# Substitutions in a minibinder against PilT

The target was the twitching motility protein PilT from Amygdalobacter.

Target sequence: MLKLIVGVKGSGKTSRLVDELNKQANGPERNIICIERGNRLDLLVNPRVRLIDINEYPVHSLEQLLSFIAGLNARDYDITDIFIDSICKVADIKIQEVNIKDFLEQLALLSNQTKTIITGIVTSDVADLDPSLKQYIE

Starting binder sequence: SPSPAEVDAEIRRVFEETLDANAGRSAFEREVAVKEAAYELFKQFTVDHDEDLIIGMLKRVNPEVQAEQ

The predicted pose of the binder on its target:
Amino acid sequence: MLKLIVGVKGSGKTSRLVDELNKQANGPERNIICIERGNRLDLLVNPRVRLIDINEYPVHSLEQLLSFIAGLNARDYDITDIFIDSICKVADIKIQEVNIKDFLEQLALLSNQTKTIITGIVTSDVADLDPSLKQYIE
Amino acid sequence: SPSPAEVDAEIRRVFEETLDANAGRSAFEREVAVKEAAYELFKQFTVDHDEDLIIGMLKRVNPEVQAEQ
């Protein structure tokens, strides 16, 4: 299942993601990855969560991010949850220069195929997103 | 709303209290307690302050936990 946390900068998206992430970290059968660019979250996030700093990997497009996530699941079938803070920062892209809808639909398909809950942050006004994406918004 | 100086002072107070309260526990248990406290402070102060400002303050105030690595 794909879940999106959507909002403009300063709208509390990071708090909502960290709250959900820490809530899920207490689950006995949860294997949780959080992908970020940089090291913003380590002081806020339960140490059972595996944080990935995407700066360590050559991810600079939506296609590369999708392949990276697929590669994580191929190597660790026990992953139950993937959190992305934020999709545009992690993919190193500007939302207006890409087809974010196509990517999110592919990500939803991957989430279903791998039975992995994927929660991603999109920094945008909801009104600027394709209406079909509202089905994924929390 | 609290000033940046008031935020800094409250962060220092809470981290000191958290470490003191957990002094007899394992390194892992102390880390969990500090991160829980940091997250609660983050939620408290991002009502009125920028998230990156608060993250920066939390990182700056907590050098002792980082130094134990």

All structures and binding outcomes described here were computed, and none was measured.

## Variant 1: L58→N and K59→M

Put simply, L58→N with K59→M was predicted to make the starting binder stick far less tightly. In binder helix 3, K59 had hydrogen-bonded to the backbone of target N39 and rested against target L43, while L58 had grazed target L43 and L44. The variant had no reliable bound structure. Methionine cannot donate lysine's hydrogen bond and asparagine is a poor partner for leucines, so either change may have hurt.

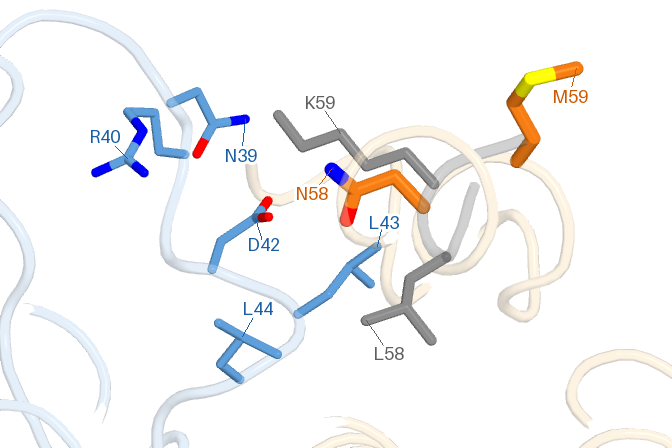
L58→N and K59→M overlaid on the earlier pose near target N39, L43 and L44, with old side chains gray, new ones orange and target residues blue. Dashes in these pictures mark polar contacts in a single prediction; the description keeps to bonds found in a majority of the models.

## Variant 2: F42→N, D52→E and N62→M

The variant with F42→N, D52→E and N62→M was expected to be less able to bind than the start. Binder F42 had lain against target T14, S15 and L44, binder D52 had formed a salt bridge with target R40, and binder N62 had brushed target L43. The new complex was uncertain. Losing the aromatic ring was a plausible cause, though it was not tested separately.

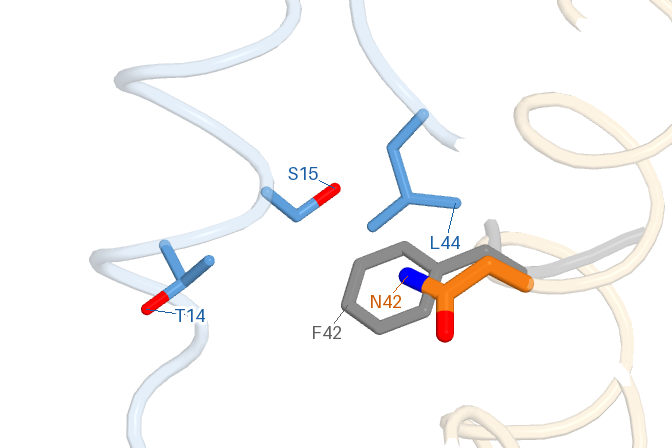
F42→N beside target T14, S15 and L44.

## Variant 3: Y39→F

Relative to the current lead, still the starting design, Y39→F gave a much poorer predicted binder. Y39, in binder helix 2, had hydrogen-bonded to the backbone of target S15 and D19 and pressed against target V18 and D19. With phenylalanine, no convincing binding arrangement emerged. The missing hydroxyl may therefore have helped to anchor the helix, at least in this sequence background.

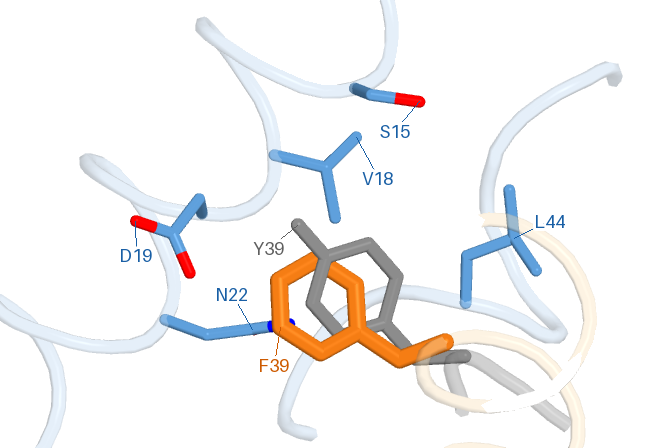
Y39→F overlaid on the earlier pose near target S15, V18 and D19.

## Variant 4: R30→Q

R30→Q loosened the binder's modelled grip, and the start remained the current lead. Neither arginine nor glutamine at this helix 2 position made a lasting contact with the target. Elsewhere, binder K59 lost its packing against target L43. The effect may have been indirect, but the contacts did not show how it arose.

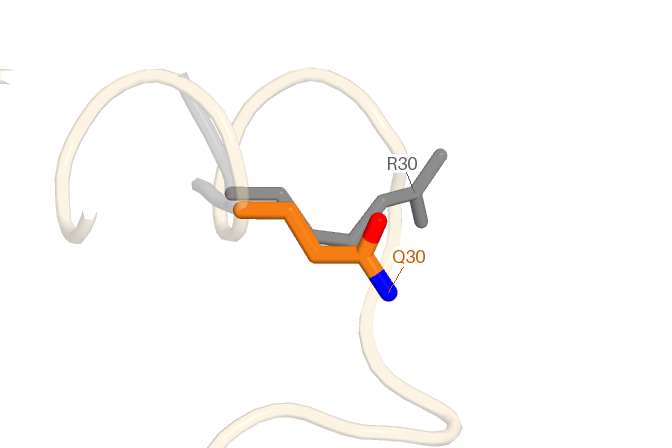
R30→Q on the binder, with no target residue near enough to draw.

## Variant 5: F28→Y, R30→Q and Y39→F

Combining F28→Y, R30→Q and Y39→F was predicted to leave the binder better able to bind, and this variant became the current lead. Binder Y28 sat against target P47 as F28 had, and Q30 still had no stable target contact. Binder F39 gave up the tyrosine's hydrogen bonds and packed against target S15, V18 and D19.

R30→Q and Y39→F had each been unfavorable alone, so their effects appeared to depend on the surrounding sequence. F28→Y was not tested by itself, and the gain, which the contacts did not explain, belonged to the combination.

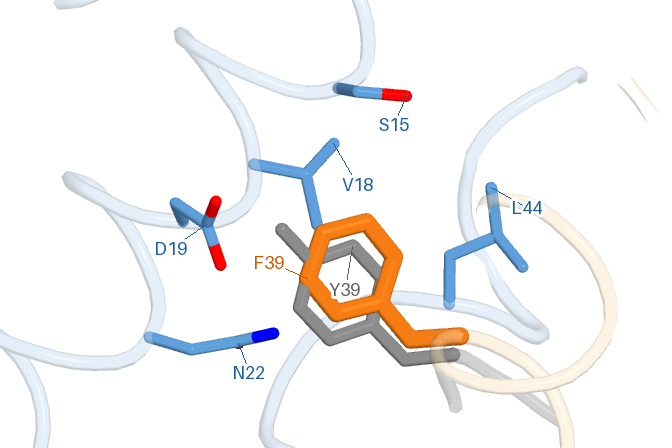
Y39→F beside target S15, V18 and D19.

## Variant 6: F39→N

Against the new lead, F39→N produced a far poorer binder in the predictions. The binder's ring had covered target S15, V18 and D19, whereas the asparagine variant could not be placed with confidence. A short polar amide probably could not replace that broad contact, especially against valine.

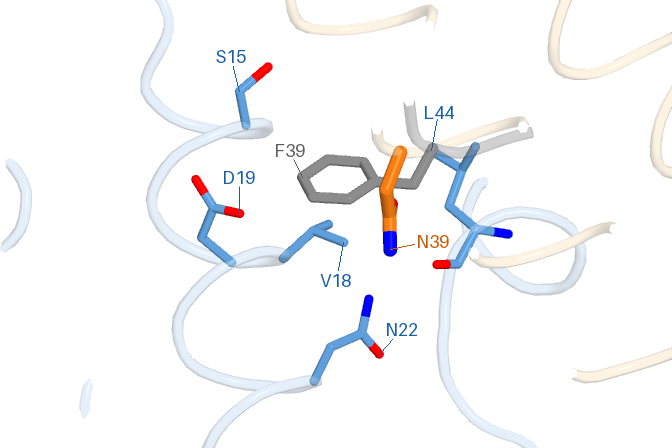
F39→N overlaid on the earlier pose near target S15, V18 and D19.

## Variant 7: L58→K

In short, L58→K was computed to make the binder hold on much less tightly than the current lead. Binder L58 had only skimmed target L43 and L44, yet replacing it left no dependable complex. Such light contact hardly explained so large an effect. Lysine may have put a charge in nonpolar surroundings or disturbed the packing of the binder's own helices.

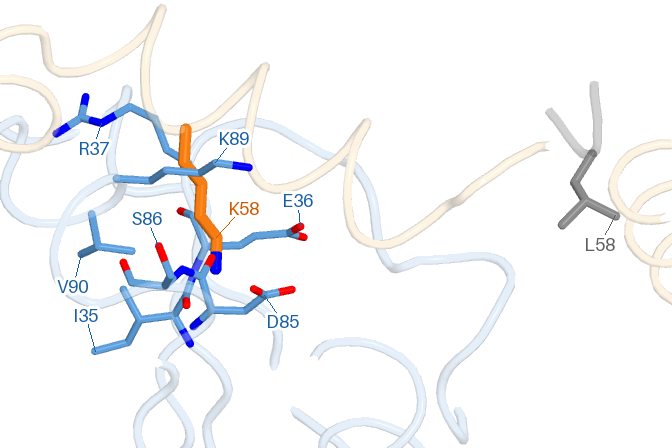
L58→K overlaid on the earlier pose, with target I35, E36, R37, D85 and K89 among the residues drawn.

## Variant 8: I55→N and L58→M

The variant carrying I55→N and L58→M was expected to be far less able to bind than the current lead. Binder I55 had leaned on target R40, and binder L58 had lain at the edge of target L43 and L44. No trustworthy pose remained. Asparagine may have removed nonpolar contact with the arginine's hydrocarbon stem, although the more flexible methionine could also have contributed.

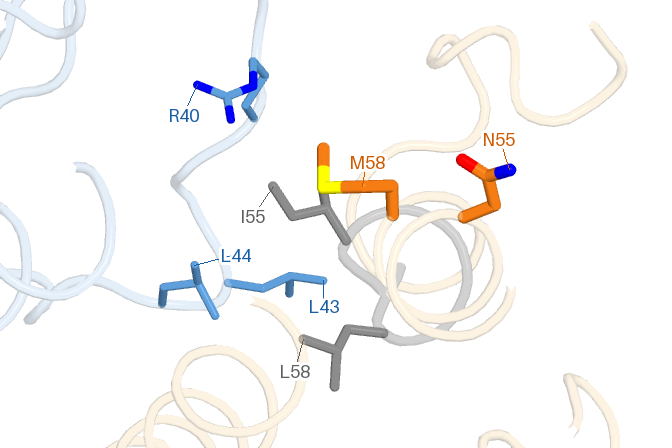
I55→N and L58→M overlaid on the earlier pose near target R40, L43 and L44.

## Variant 9: F39→L

Compared with the current lead, F39→L made a much weaker predicted binder. Leucine kept the position hydrophobic, but the binder's packing against target S15, V18 and D19 gave way to an uncertain placement. Hydrophobicity alone seemed insufficient here, and side-chain shape probably mattered too.

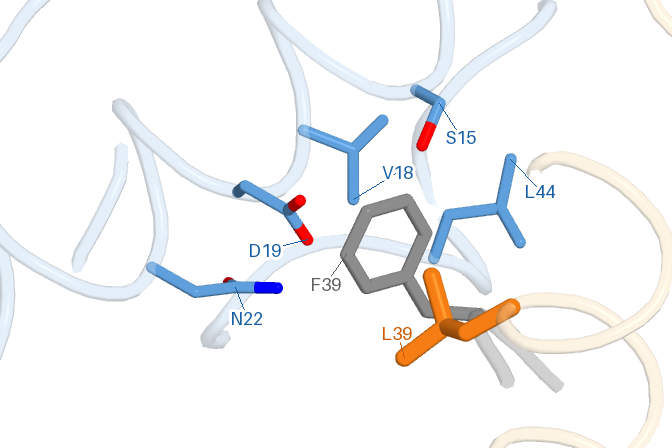
F39→L beside target S15, V18 and D19.

## Variant 10: E31→I, L58→K and P63→L

Together, E31→I, L58→K and P63→L were predicted to make the binder stick far less tightly than the current lead. Binder E31 had rested on target P47, binder L58 had lightly met target L43 and L44, and binder P63 had made no persistent contact. The variant's contacts could not be assigned reliably. L58→K had been very damaging alone and may have sufficed, so little could be learned about the other substitutions.

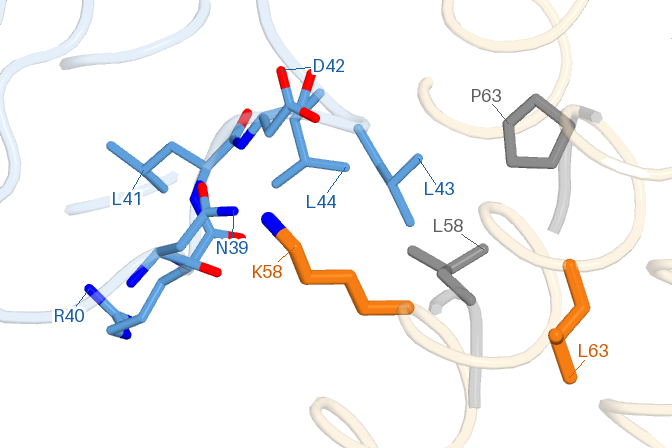
L58→K and P63→L overlaid on the earlier pose near target R40, L43 and L44.

## Variant 11: E31→N, F39→M and E51→P

With E31→N, F39→M and E51→P, the design was modelled as much less able to bind than the current lead. Binder E31 had contacted target P47, binder F39 had covered the patch around target V18, and binder E51 had grazed target G12, T14 and R40. No clear binding mode survived. Lost ring packing, a shorter side chain at 31 or a proline in helix 3 could each have been responsible.

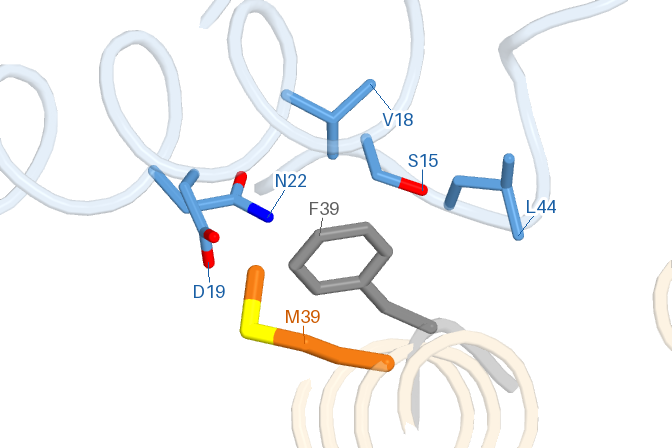
F39→M overlaid on the earlier pose near target S15, V18 and D19.

## Variant 12: K35→W and F42→T

Relative to the current lead, K35→W with F42→T gave a far poorer computed binder. Binder K35 had hydrogen-bonded to the backbone of target D42 while lying along target L43 and P47. Binder F42 had packed against target T14, S15 and L44. The variant lacked a credible pose, perhaps because tryptophan could not mimic the slender lysine, or because threonine was too small to replace a ring.

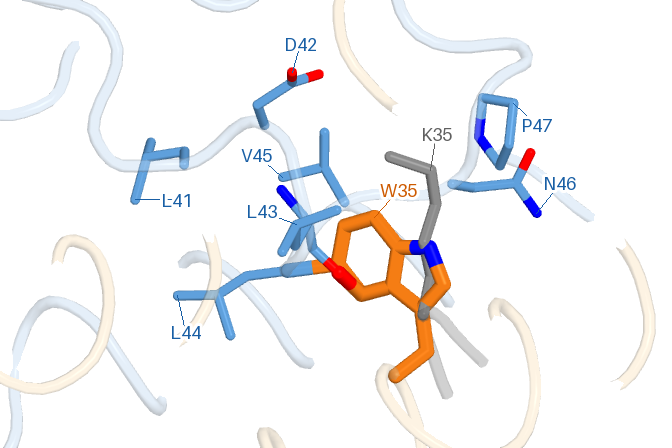
K35→W beside target D42, L43 and P47.

## Variant 13: F39→W, F42→Y and K43→S

Put simply, F39→W, F42→Y and K43→S greatly weakened the current lead's predicted hold. The binder's F39 and F42 had covered target T14, S15, V18, D19 and L44, with binder K43 just reaching target S15 and D19. The variant's placement was unresolved. Larger, more polar rings may have fitted poorly, but their effects could not be separated from the loss of lysine.

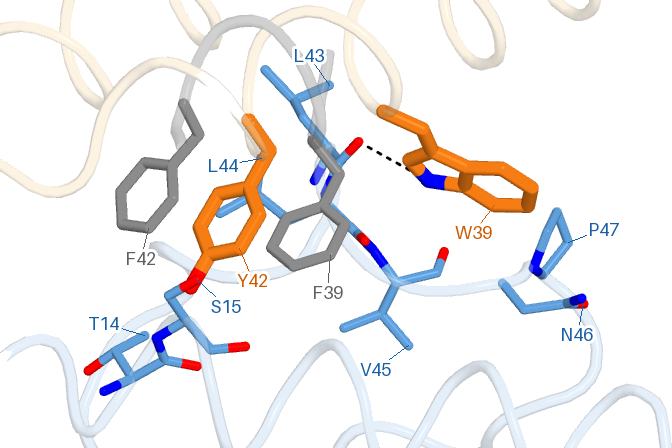
F39→W and F42→Y with target T14, S15, L43 and L44.

## Variant 14: D50→N and L58→I

The D50→N and L58→I variant was expected to be far less capable of binding than the current lead. D50, in a binder loop, had made only glancing contact with target K9, as had binder L58 with target L43 and L44. No reliable complex was obtained. Removing a negative charge near lysine or altering helix packing might have mattered, but these faint contacts established no cause.

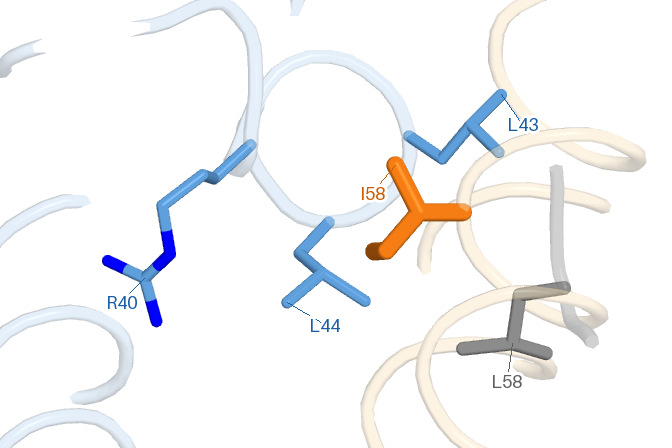
L58→I overlaid on the earlier pose near target R40, L43 and L44.

## Variant 15: F39→I and P63→M

Relative to the current lead, F39→I with P63→M made a better predicted binder, and both were carried forward. Binder I39 kept the contact with target V18 and added target L44, while giving up target S15 and D19. Binder position 63 had no steady partner on the target before or after. Replacing proline may have benefited helix 3, but this comparison alone could not assign the gain to either substitution.

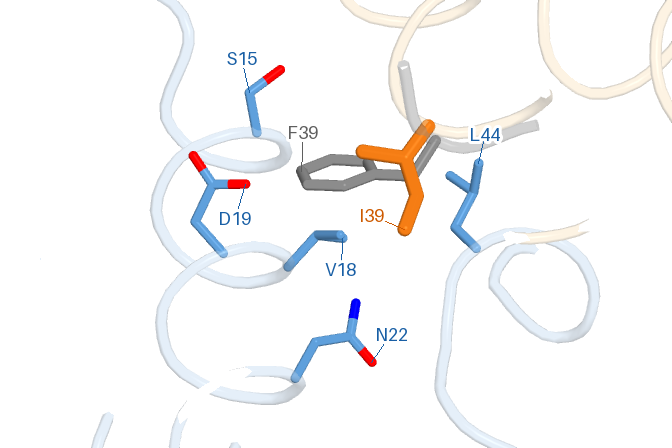
F39→I beside target S15, V18, D19 and L44.

## Variant 16: I55→E

I55→E was computed to make the new lead stick much less tightly. Binder I55 had packed against target R40, and although glutamate could in principle pair with arginine, the variant found no well-defined pose. The position probably needed a nonpolar surface, consistent with the earlier variant containing I55→N. Another acid near binder E51 and D52 may also have been unfavorable.

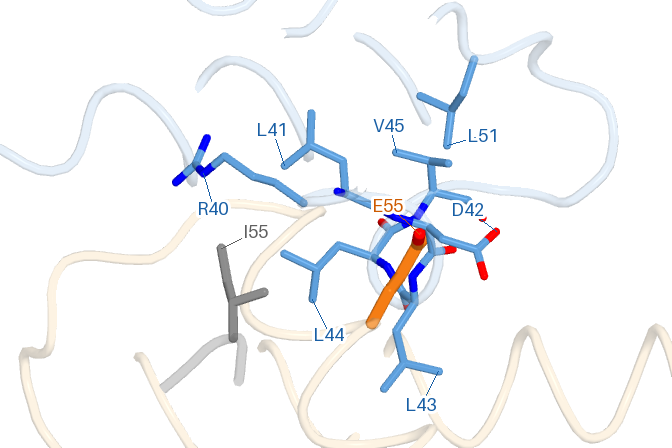
I55→E overlaid on the earlier pose near target R40, L43 and L44.

## Variant 17: Y28→W and K59→L

The Y28→W and K59→L variant was predicted to be less able to bind than the current lead. Binder W28 still rested on target P47. Binder L59 packed against target R40 and L43 but lacked the lysine's hydrogen bond to the backbone of target N39.

Elsewhere, binder E51 gained packing against target G12 and a hydrogen bond to the backbone of target S15. Binder E31, I39 and F42 lost their contacts with target P47, V18 and T14, respectively. This suggested a shift toward helix 3 at the expense of helix 2, which either substitution could have caused.

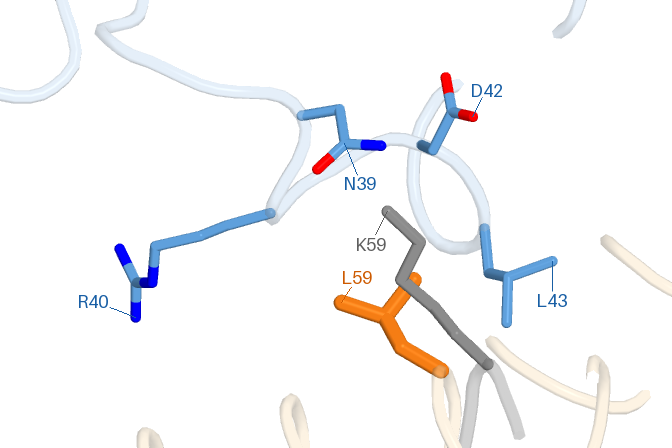
K59→L beside target N39, R40, D42 and L43.

## Variant 18: I39→F

Compared with the current lead, I39→F gave a better modelled binder and was kept. Binder I39 had touched target V18 and L44, whereas the restored ring spanned target S15, V18 and D19. Its flat face probably suited this target helix better. The new lead differed from variant 5 only by P63→M, which pointed to that substitution as the source of the gain in variant 15.

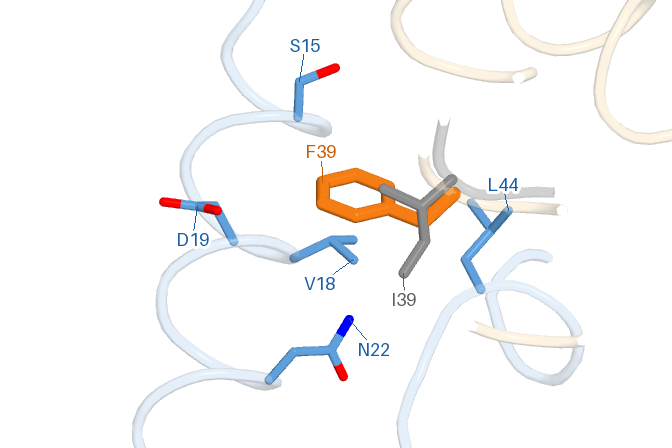
I39→F beside target S15, V18, D19 and L44.

## Variant 19: D50→P, E51→P and N62→L

Taken together, D50→P, E51→P and N62→L were expected to make the binder stick less tightly than the current lead, and they were not kept. Binder E51 had formed a hydrogen bond with target T14 and a salt bridge with target R40, and binder D50 had brushed target K9. Neither proline held a stable contact, while binder L62 lay against target L43 as N62 had. The lost polar contacts were a likely cause, though adjacent prolines may also have strained the backbone.

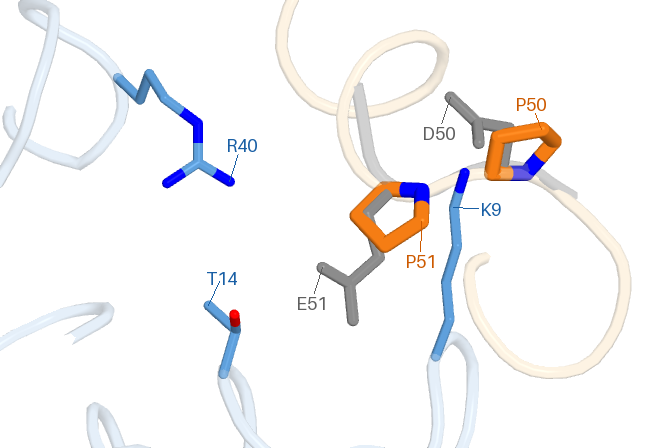
D50→P and E51→P beside target K9, T14 and R40.

## The final design

Variant 18 was the best overall, carrying F28→Y, R30→Q, Y39→F and P63→M. It was predicted to bind far better than the start, and its interface was modelled with confidence.

Final binder sequence: SPSPAEVDAEIRRVFEETLDANAGRSAYEQEVAVKEAAFELFKQFTVDHDEDLIIGMLKRVNMEVQAEQ

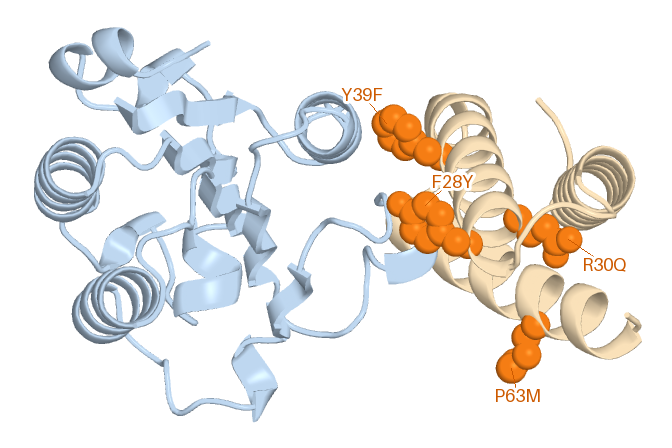
The whole final complex, with the target pale blue, the binder pale orange and side chains that differ from the start as orange spheres.

## What this target wanted from a binder

On binder helix 2, the predictions favored phenylalanines at 39 and 42, covering target T14, S15, V18, D19 and L44. The preference at 39 depended on context, since phenylalanine succeeded only alongside Y28 and Q30. Isoleucine was workable there in a design with M63, whereas leucine and asparagine fared badly. Binder Y28, E31 and V32 gathered around target P47, and binder A38 met target L43. The long K35 of the binder hydrogen-bonded to the backbone of target D42 and V45.

On helix 3, the favored designs met target R40 with acidic E51 and D52 and nonpolar I55. Binder K59 bonded to the backbone of target N39 and formed a salt bridge with target D42, while binder N62 rested on target L43. Leucine at 58 and methionine at 63 were also preferred, despite little or no direct contact.

The predictions argued most directly against glutamate at binder position 55, lysine at 58, and asparagine or leucine at 39. Replacing binder K35, F42 or K59, or putting prolines at 50 and 51, was also disfavored, although that evidence came only from combined substitutions.